The target was antibiotic biosynthesis monooxygenase from Chitinophaga, possibly a single domain of it.

Target sequence: MNRTRTFLWQLACLTLSIPAFSRPLNNPDKQASEGRTIPAANKLYTMNTATEKFVIAKLYIRPESAAAFSQALETLAILTRKETGCMEYTWYPEPTEPGAFTLIEHYRDQAGLKYHFAQPYLAEFIKKLEGWKSKDLKVYFLSSEPDALKEDK

Starting minibinder sequence: SLSPEEKMEVFNKYFQILFKAKAKKVAGKLTEEDRKIVKEVKKAAKEELKDSPEILDILMVIVEQILN

Predicted structure:
């Protein structure tokens, strides 16, 4: 069987190592220090993180249409990942809600996001989705805050 | 002004209308009534989301594809 769950346990173990030295009675210092958990990591990434764009889409599909929808969504994902502005395009079925799917999208900047929304293969997917959906999708747009320069200090 | 949650609710309302109109456009079934509704959405979205240009831009891309 696959061992992808081992990866998640390692992340959880990192969080457990902190409580041993927490200051149980000192709240003011903890409040001041908690906002800076990314030490010089900015130097490994672009300095303009405020321009990156993220989309979370929640799609609701009639259970009998889920197989056809999944094939079309993966076709859309393959095409979208070829866009120079697309950094990630990943979807999965919700394990506890039949017919519910989550799509996570990551674009370099606003122009990459707009380019994706202009593509004819997205328009074809939108047309097909109208026949498969059980209710309207929900879409959330996010971007990072411009705080990279403050972390260098 | 609108909270981030209120802005997303406004955005999603207009996105759904435009999404359905786009589907009709691609199917060759867009009517003049549909085009009129899209123009009304364009005007309303520009007013209600003027302080959120990046999400407004997404709606305008879709509007252009429907009307052109």
């Amino acid at each position: 069987m696959n061992r992808t769950r081992t990866f998640l346990w390692q992340l959880a173990c990192l969080t457990l190592s902190i409580p041993a030295f927490s200051r149980p009675l000192n709240n003011p210092d903890k409040q001041a220090s908690e906002g800076r958990t990314i030490p010089a990591a900015n130097k490994l990434y672009t300095m303009n993180t405020a321009t990156e764009k993220f989309v979370i889409a929640k799609l609701y599909i009639r259970p009998e249409s889920a197989a056809a929808f999944s094939q079309a969504l993966e076709t859309l994902a393959i095409l979208t990942r070829k866009e120079t502005g697309c950094m990630e395009y990943t979807w999965y079925p919700e394990p506890t809600e039949p017919g519910a799917f989550t799509l996570i999208e990551h674009y370099r900047d606003q122009a990459g996001l707009k380019y994706h929304f202009a593509q004819p293969y997205l328009a074809e997917f939108i047309k097909k989705l109208e026949g498969w959906k059980s209710k309207d999708l929900k879409v959330y747009f996010l971007s990072s805050e411009p705080d990279a320069l403050k972390e260098d200090k | 002004s609108l909270s981030p949650e209120e802005k997303m609710e406004v955005f999603n309302k207009y996105f759904q209308i435009l999404f359905k109109a786009k589907a009709k456009k691609v199917a060759g079934k867009l009517t003049e009534e549909d085009r009129k509704i899209v123009k009304e959405v364009k005007k309303a979205a520009k007013e209600e989301l003027k302080d959120s240009p990046e999400i407004l831009d997404i709606l305008m891309v879709i509007v252009e594809q429907i009307l052109n």

Nothing was measured in a laboratory: every structure and every outcome here is a computed prediction.

## Step 1: E54H

Given E54H, the variant was expected to fall far short of the starting design in binding the target. E54, in the binder's third helix, had formed a salt bridge with target K53 and rested against target Q110, with which it also shared a backbone hydrogen bond.

With histidine there, the binder could not be placed reliably on the target, so there were no new contacts to interpret. Histidine is mostly uncharged at neutral pH, which suggests that losing the negative partner for target K53 was part of the cost. The starting design remained the current lead.

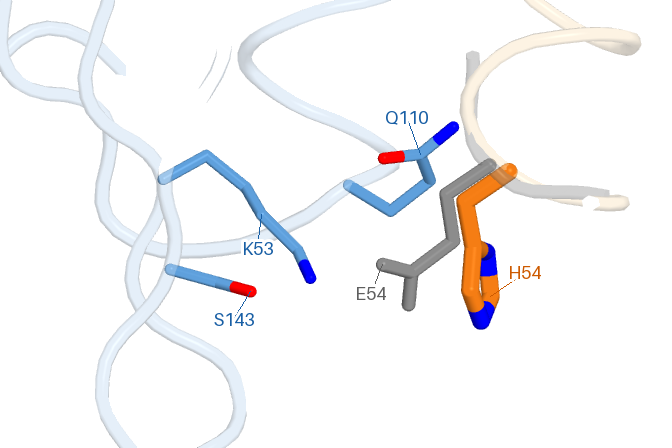
E54H, with the variant laid onto the earlier design's pose, showing the old side chain in gray, the new one in orange and target K53, Q110 and S143 in blue. In every panel, a dashed line is a polar contact in that particular model; the text follows the consensus of the predictions, so the two can differ.

## Step 2: F19L

F19L brought a large gain in predicted affinity over the current lead. In the binder's first helix, F19 had lain against target I126, L129, E130 and L137. The smaller leucine kept only I126 and L137, while binder N12 picked up a contact with target K138.

Leucine preserves hydrophobic character without the broad, rigid ring of phenylalanine. It may have fitted better between the target's aliphatic side chains and let the helix settle, a reminder that touching more residues need not mean a better fit. F19L was carried forward.

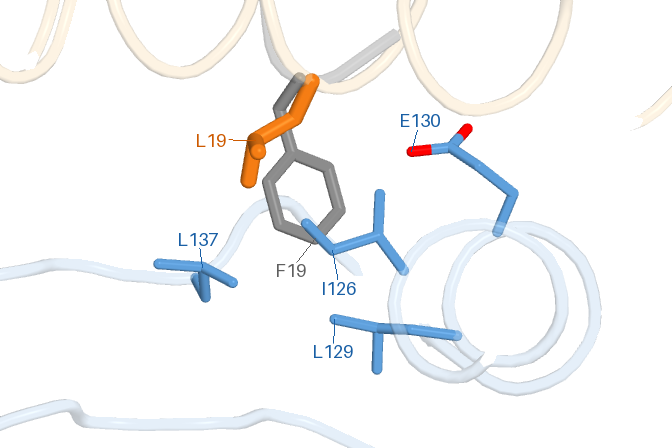
F19L beside target I126, L129, E130 and L137.

## Step 3: Q16N

Q16N strengthened predicted binding relative to the current lead. Binder Q16, in the first helix, had touched target D136 and L137 and made a hydrogen bond to the backbone of L137. Asparagine kept that bond and the D136 contact but no longer packed against L137. Elsewhere, binder M8 lost contact with target F141.

Both side chains end in an amide, and asparagine is shorter by a methylene group. It may have made the same hydrogen bond with less flexibility to give up, though the contacts alone did not explain the improvement. Q16N joined F19L in the current lead.

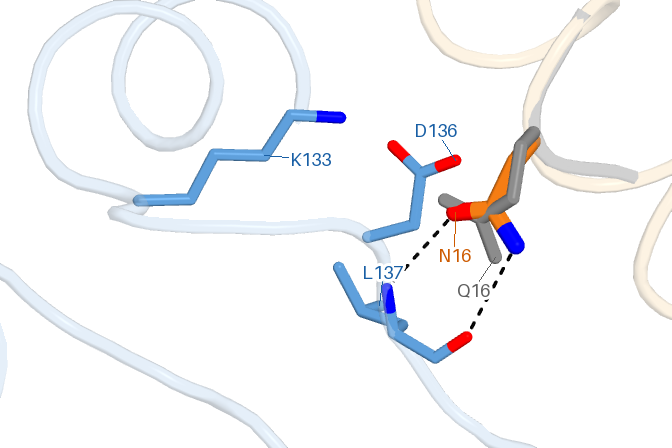
Q16N near target K133, D136 and L137, with the old binder laid onto the new pose.

## Step 4: I58A

With I58A, the binder was predicted to hold the target far more loosely than the current lead did. I58, in the third helix, had nestled among target L113, K114, F117 and F141, of which alanine reached only F141. The effect spread: binder F15 lost target F117, and binder E54 lost both its packing and its backbone hydrogen bond with target Q110.

A methyl group cannot fill the space of an isoleucine. The change probably left a hollow over this largely hydrophobic patch and removed support for the contacts around it. I58 was retained.

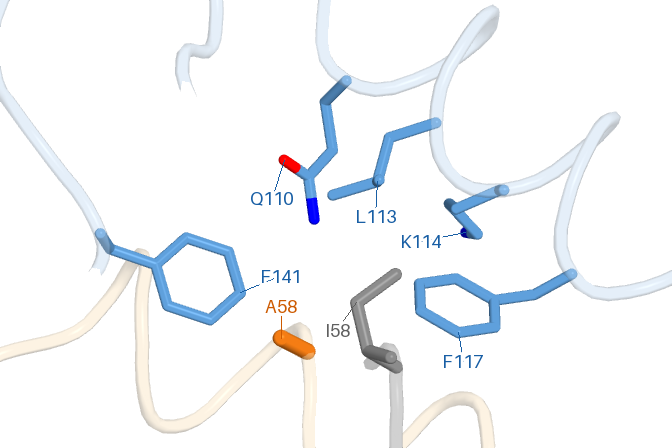
I58A among target Q110, L113, K114, F117 and F141.

## Step 5: D57F

The computed effect of D57F on binding was strongly unfavorable against the current lead. D57, in the binder's third helix, had lain alongside target K114 and formed a salt bridge with it. The variant adopted a different pose, in which the phenylalanine met target F54 and H106.

An aromatic ring cannot supply the negative charge that paired with the lysine, and it may have favored other surroundings. Its new contacts belonged to a different arrangement, so they could not be read as additions to the existing interface. The change was dropped.

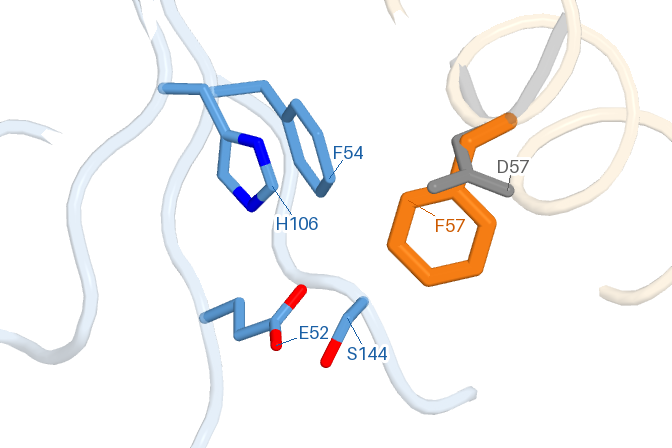
D57F with target E52, F54, H106 and S144, the old binder superimposed on the new pose.

## Step 6: F15L

Given F15L, the variant was expected to bind about as well as the current lead. F15, in the binder's first helix, had spanned target F117, L137 and V139, whereas leucine reached only V139.

The shorter reach carried no evident penalty. A fairly large hydrophobic side chain may have been enough here, even without an aromatic ring. With no advantage to leucine, the current lead kept F15.

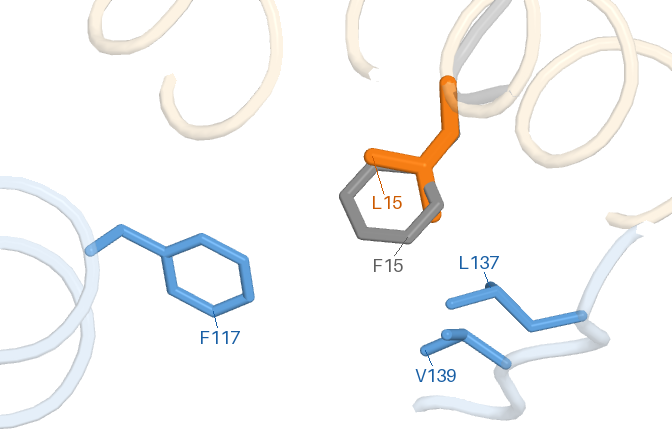
F15L next to target F117, L137 and V139.

## Step 7: A27D

A27D left predicted affinity roughly level with that of the current lead. Binder A27, in the first helix, had touched target K127. Aspartate maintained the contact and added a salt bridge to the same lysine.

Charged groups must shed some bound water to pair, and on a protein surface that cost often cancels much of their attraction. Such a balance could explain why the new bridge made so little difference. A27 stayed.

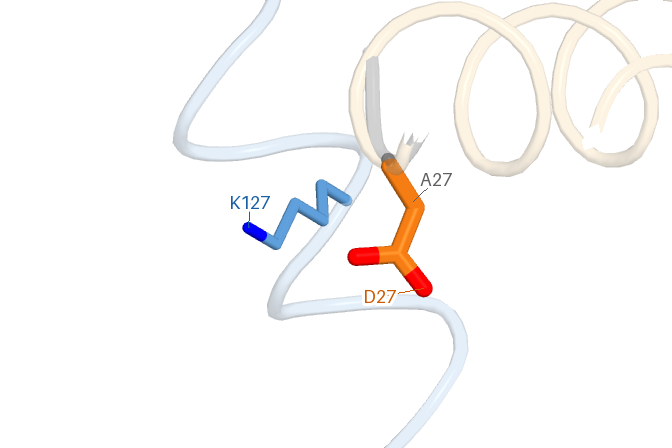
A27D alongside target K127.

## Step 8: E54D

E54D left modelled binding essentially unchanged from the current lead. Like glutamate before it, aspartate at this third-helix position formed a salt bridge with target K53, leaned on target Q110 and kept the backbone hydrogen bond to Q110.

Set beside the histidine variant, this suggested that negative charge mattered more here than side-chain length. The shorter acid offered nothing extra, and E54 was kept.

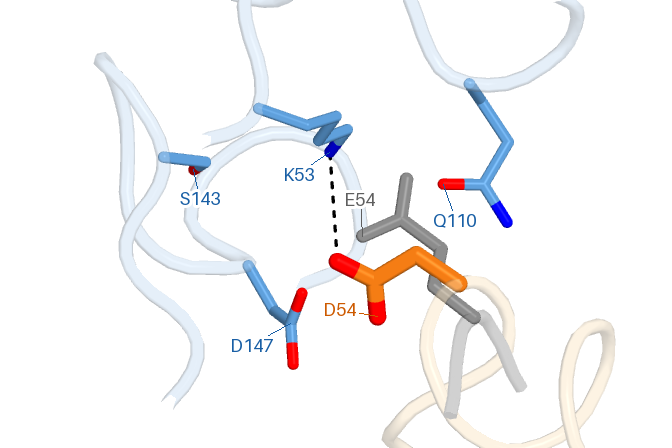
E54D with target K53, Q110, S143 and D147.

## Step 9: K22E

The K22E variant was predicted to be a much looser binder than the current lead. K22, in the first helix, had rested against target A123 and I126. Glutamate found no lasting contact with the target, and the binder took up a different pose.

Those target residues are nonpolar, so the lysine had probably been contributing through the hydrocarbon stretch of its side chain. Glutamate has a shorter stretch and brings a negative charge toward a target helix that already carries E124 and E130. Either feature could have hurt, and the change was not kept.

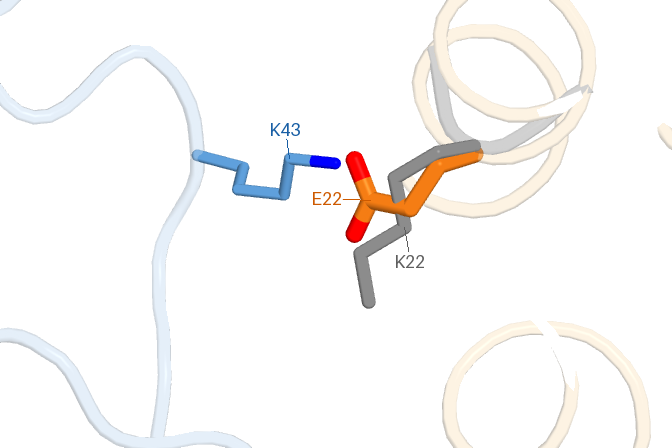
K22E and target K43, with the old binder laid onto the new pose.

## Step 10: K22L

K22L had a favorable effect on predicted binding compared with the current lead. Leucine lay against the same target residues as lysine had, A123 and I126. Next door, binder A23 gained a contact with target K127, while in the third helix binder Q65 lost its hydrogen bond to the backbone of target A118.

Together with the glutamate result, this pointed to a preference for nonpolar surface at binder position 22. Leucine offers that surface with no charged tip to keep hydrated. The change was carried forward, making the current lead Q16N/F19L/K22L.

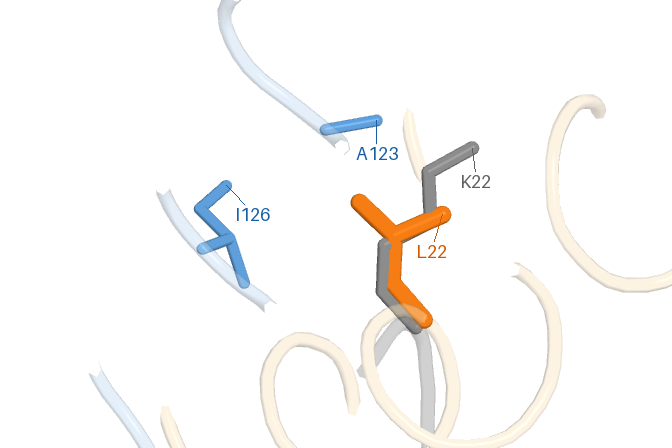
K22L against target A123 and I126.

## Step 11: A27E

Given A27E, the variant was expected to roughly equal the current lead in binding the target. Glutamate touched target K127 from the first helix, as alanine had, but did not form the salt bridge seen with aspartate.

Neither acid had made an appreciable difference, with or without a bridge. Binder position 27 therefore seemed to tolerate a negative charge without profiting from it, and alanine was retained.

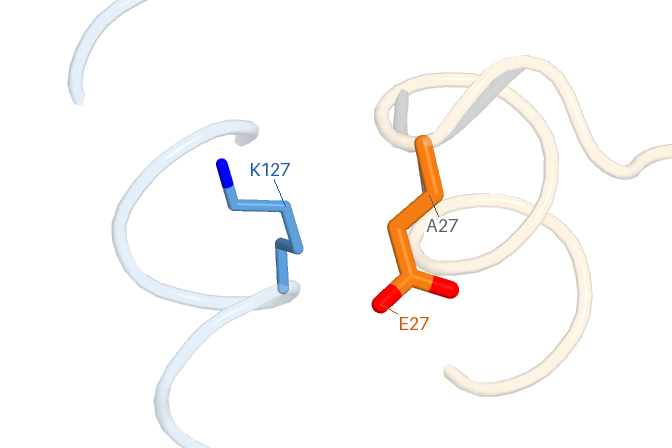
A27E beside target K127.

## Step 12: D57V

D57V produced a large loss of predicted affinity relative to the current lead. The packing and salt bridge between binder D57 and target K114 disappeared, and the binder settled in another arrangement, with the valine against target F54 and L149.

Valine is much smaller than phenylalanine, yet it fared similarly at this third-helix position, so bulk alone was an unlikely cause. More plausibly, both variants suffered from trading an acidic, hydrogen-bonding group for a hydrophobic one. D57 stayed in place.

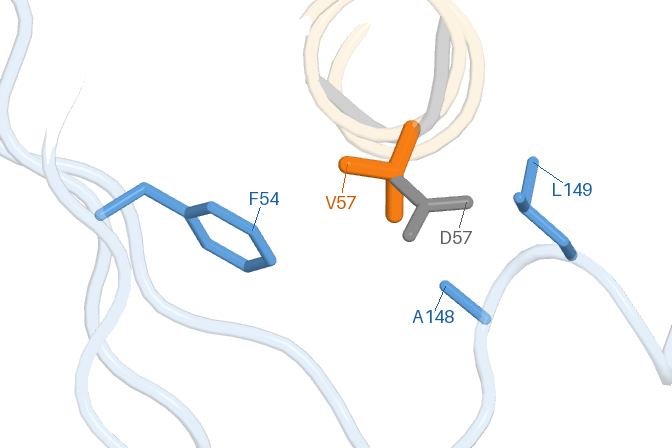
D57V near target F54, A148 and L149, the old binder superimposed on the new pose.

## Step 13: V26Y

V26Y greatly weakened modelled binding compared with the current lead. V26, in the binder's first helix, had fitted against target A123, E124 and K127. Tyrosine kept A123 and E124 but lost K127. The pose shifted, and binder A23 also parted from target K127.

The large phenolic ring was probably too bulky for a place where the binder and target helices ran close together, although its polar hydroxyl may also have played a part. The compact valine was kept.

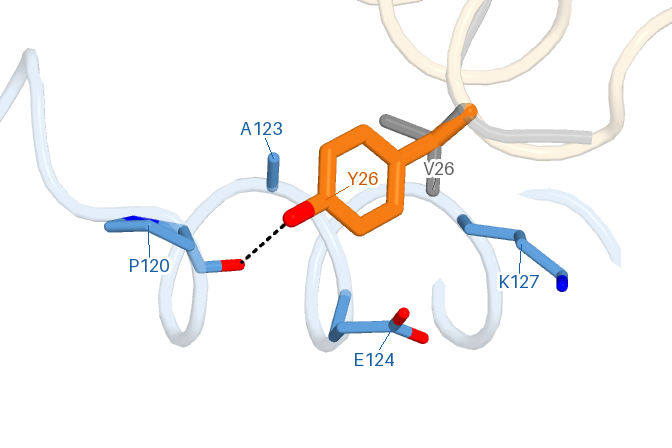
V26Y with target P120, A123, E124 and K127, the old binder laid onto the new pose.

## Step 14: E54D

E54D, now made in a binder carrying L22, was predicted to bind on a par with the current lead. Aspartate again preserved the salt bridge to target K53, along with the packing and backbone hydrogen bond to target Q110.

The same result in both backgrounds supported the view that either acid could serve at this third-helix position. The current lead continued with E54.

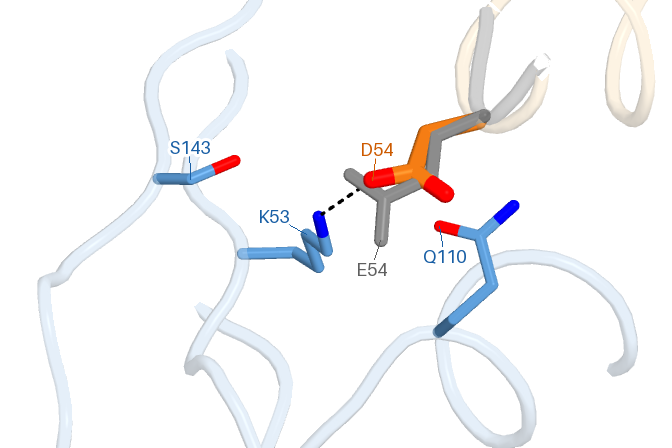
E54D next to target K53, Q110 and S143.

## Step 15: F15V

The predicted effect of F15V on binding was strongly unfavorable relative to the current lead. Binder F15 had covered target F117, L137 and V139. With valine in its place, the binder sat differently, and the new side chain only grazed target S143.

Leucine had been tolerated here in an earlier lead, so the missing ring was unlikely to be the whole explanation. Valine is shorter and branches next to the backbone, which limits its reach and suits a helix less well. It may have been unable to anchor the first helix on this hydrophobic surface. F15 was retained.

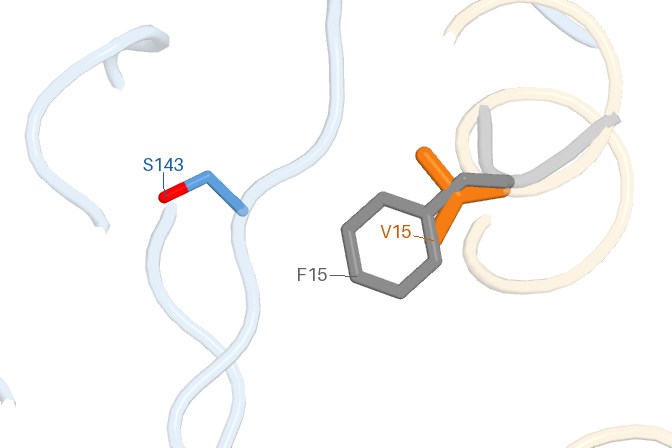
F15V and target S143, with the old binder superimposed on the new pose.

## Step 16: D57E

Given D57E, the variant was expected to bind much as the current lead did. Glutamate still lay against target K114 from the third helix, but the salt bridge gave way to a hydrogen bond with target Q110.

That particular bridge thus appeared dispensable when another polar interaction was available. Considered with phenylalanine and valine, the result suggested that binder position 57 needed an acidic, or at least polar, side chain. The current lead kept D57.

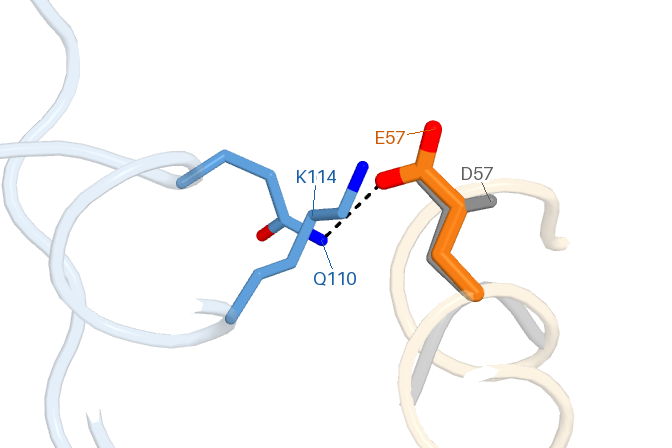
D57E alongside target Q110 and K114.

## Step 17: N16Y

N16Y led to a loss of predicted affinity against the current lead. Binder N16 had touched target D136 and made a hydrogen bond to the backbone of target L137. Tyrosine still bonded to that backbone but packed against L137 instead of D136. Nearby in the first helix, binder N12 lost its contact with target K138 and its hydrogen bond to the backbone of target V139, and binder F15 lost target L137.

Glutamine, asparagine and tyrosine all made the hydrogen bond to target L137, so it could not account for their order. Size offered a likelier explanation, with the smallest faring best and the bulky ring disturbing its neighbors. N16 was kept.

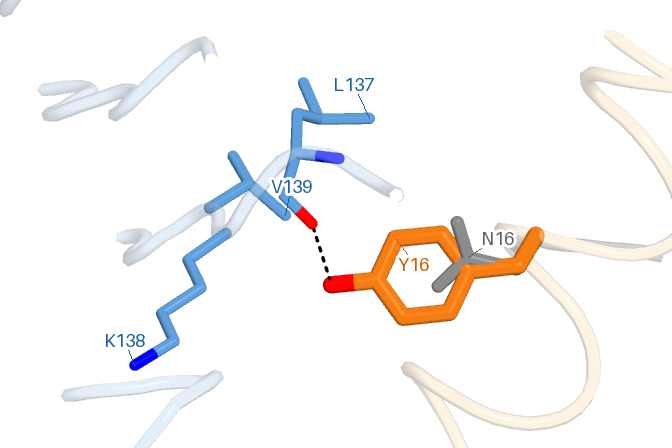
N16Y near target L137, K138 and V139, with the old binder laid onto the new pose.

## The final design

The best design overall was Q16N/F19L/K22L, which was predicted to bind far better than the starting design and had a confidently modelled interface.

Final sequence: SLSPEEKMEVFNKYFNILLKALAKKVAGKLTEEDRKIVKEVKKAAKEELKDSPEILDILMVIVEQILN

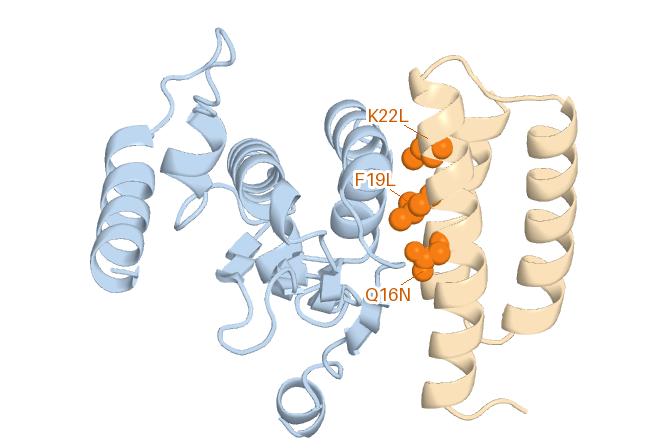
The whole final complex, with the target in pale blue, the binder in pale orange and the side chains changed by Q16N/F19L/K22L as orange spheres.

## What this target wants from a binder

The predictions favored a hydrophobic center with side chains of well-matched size. Binder I58 covered the patch around target L113, F117 and F141, and phenylalanine or leucine served at binder position 15, against target V139. Along the target helix bearing A123, I126 and K127, the preferred binder residues were leucine at 19 and 22 and a compact valine at 26.

Around that center, they favored polar partners: a short amide at binder position 16 for the backbone of target L137, and either acid at binder positions 54 and 57, facing target K53, Q110 and K114. An acid at binder position 27 was tolerated but added no clear benefit.

The binder changes to avoid, by these predictions, were shrinking the hydrophobic anchors to alanine at 58 or valine at 15, placing a bulky tyrosine at 16 or 26, introducing glutamate at 22, and giving up the acids for histidine at 54 or a hydrophobic side chain at 57.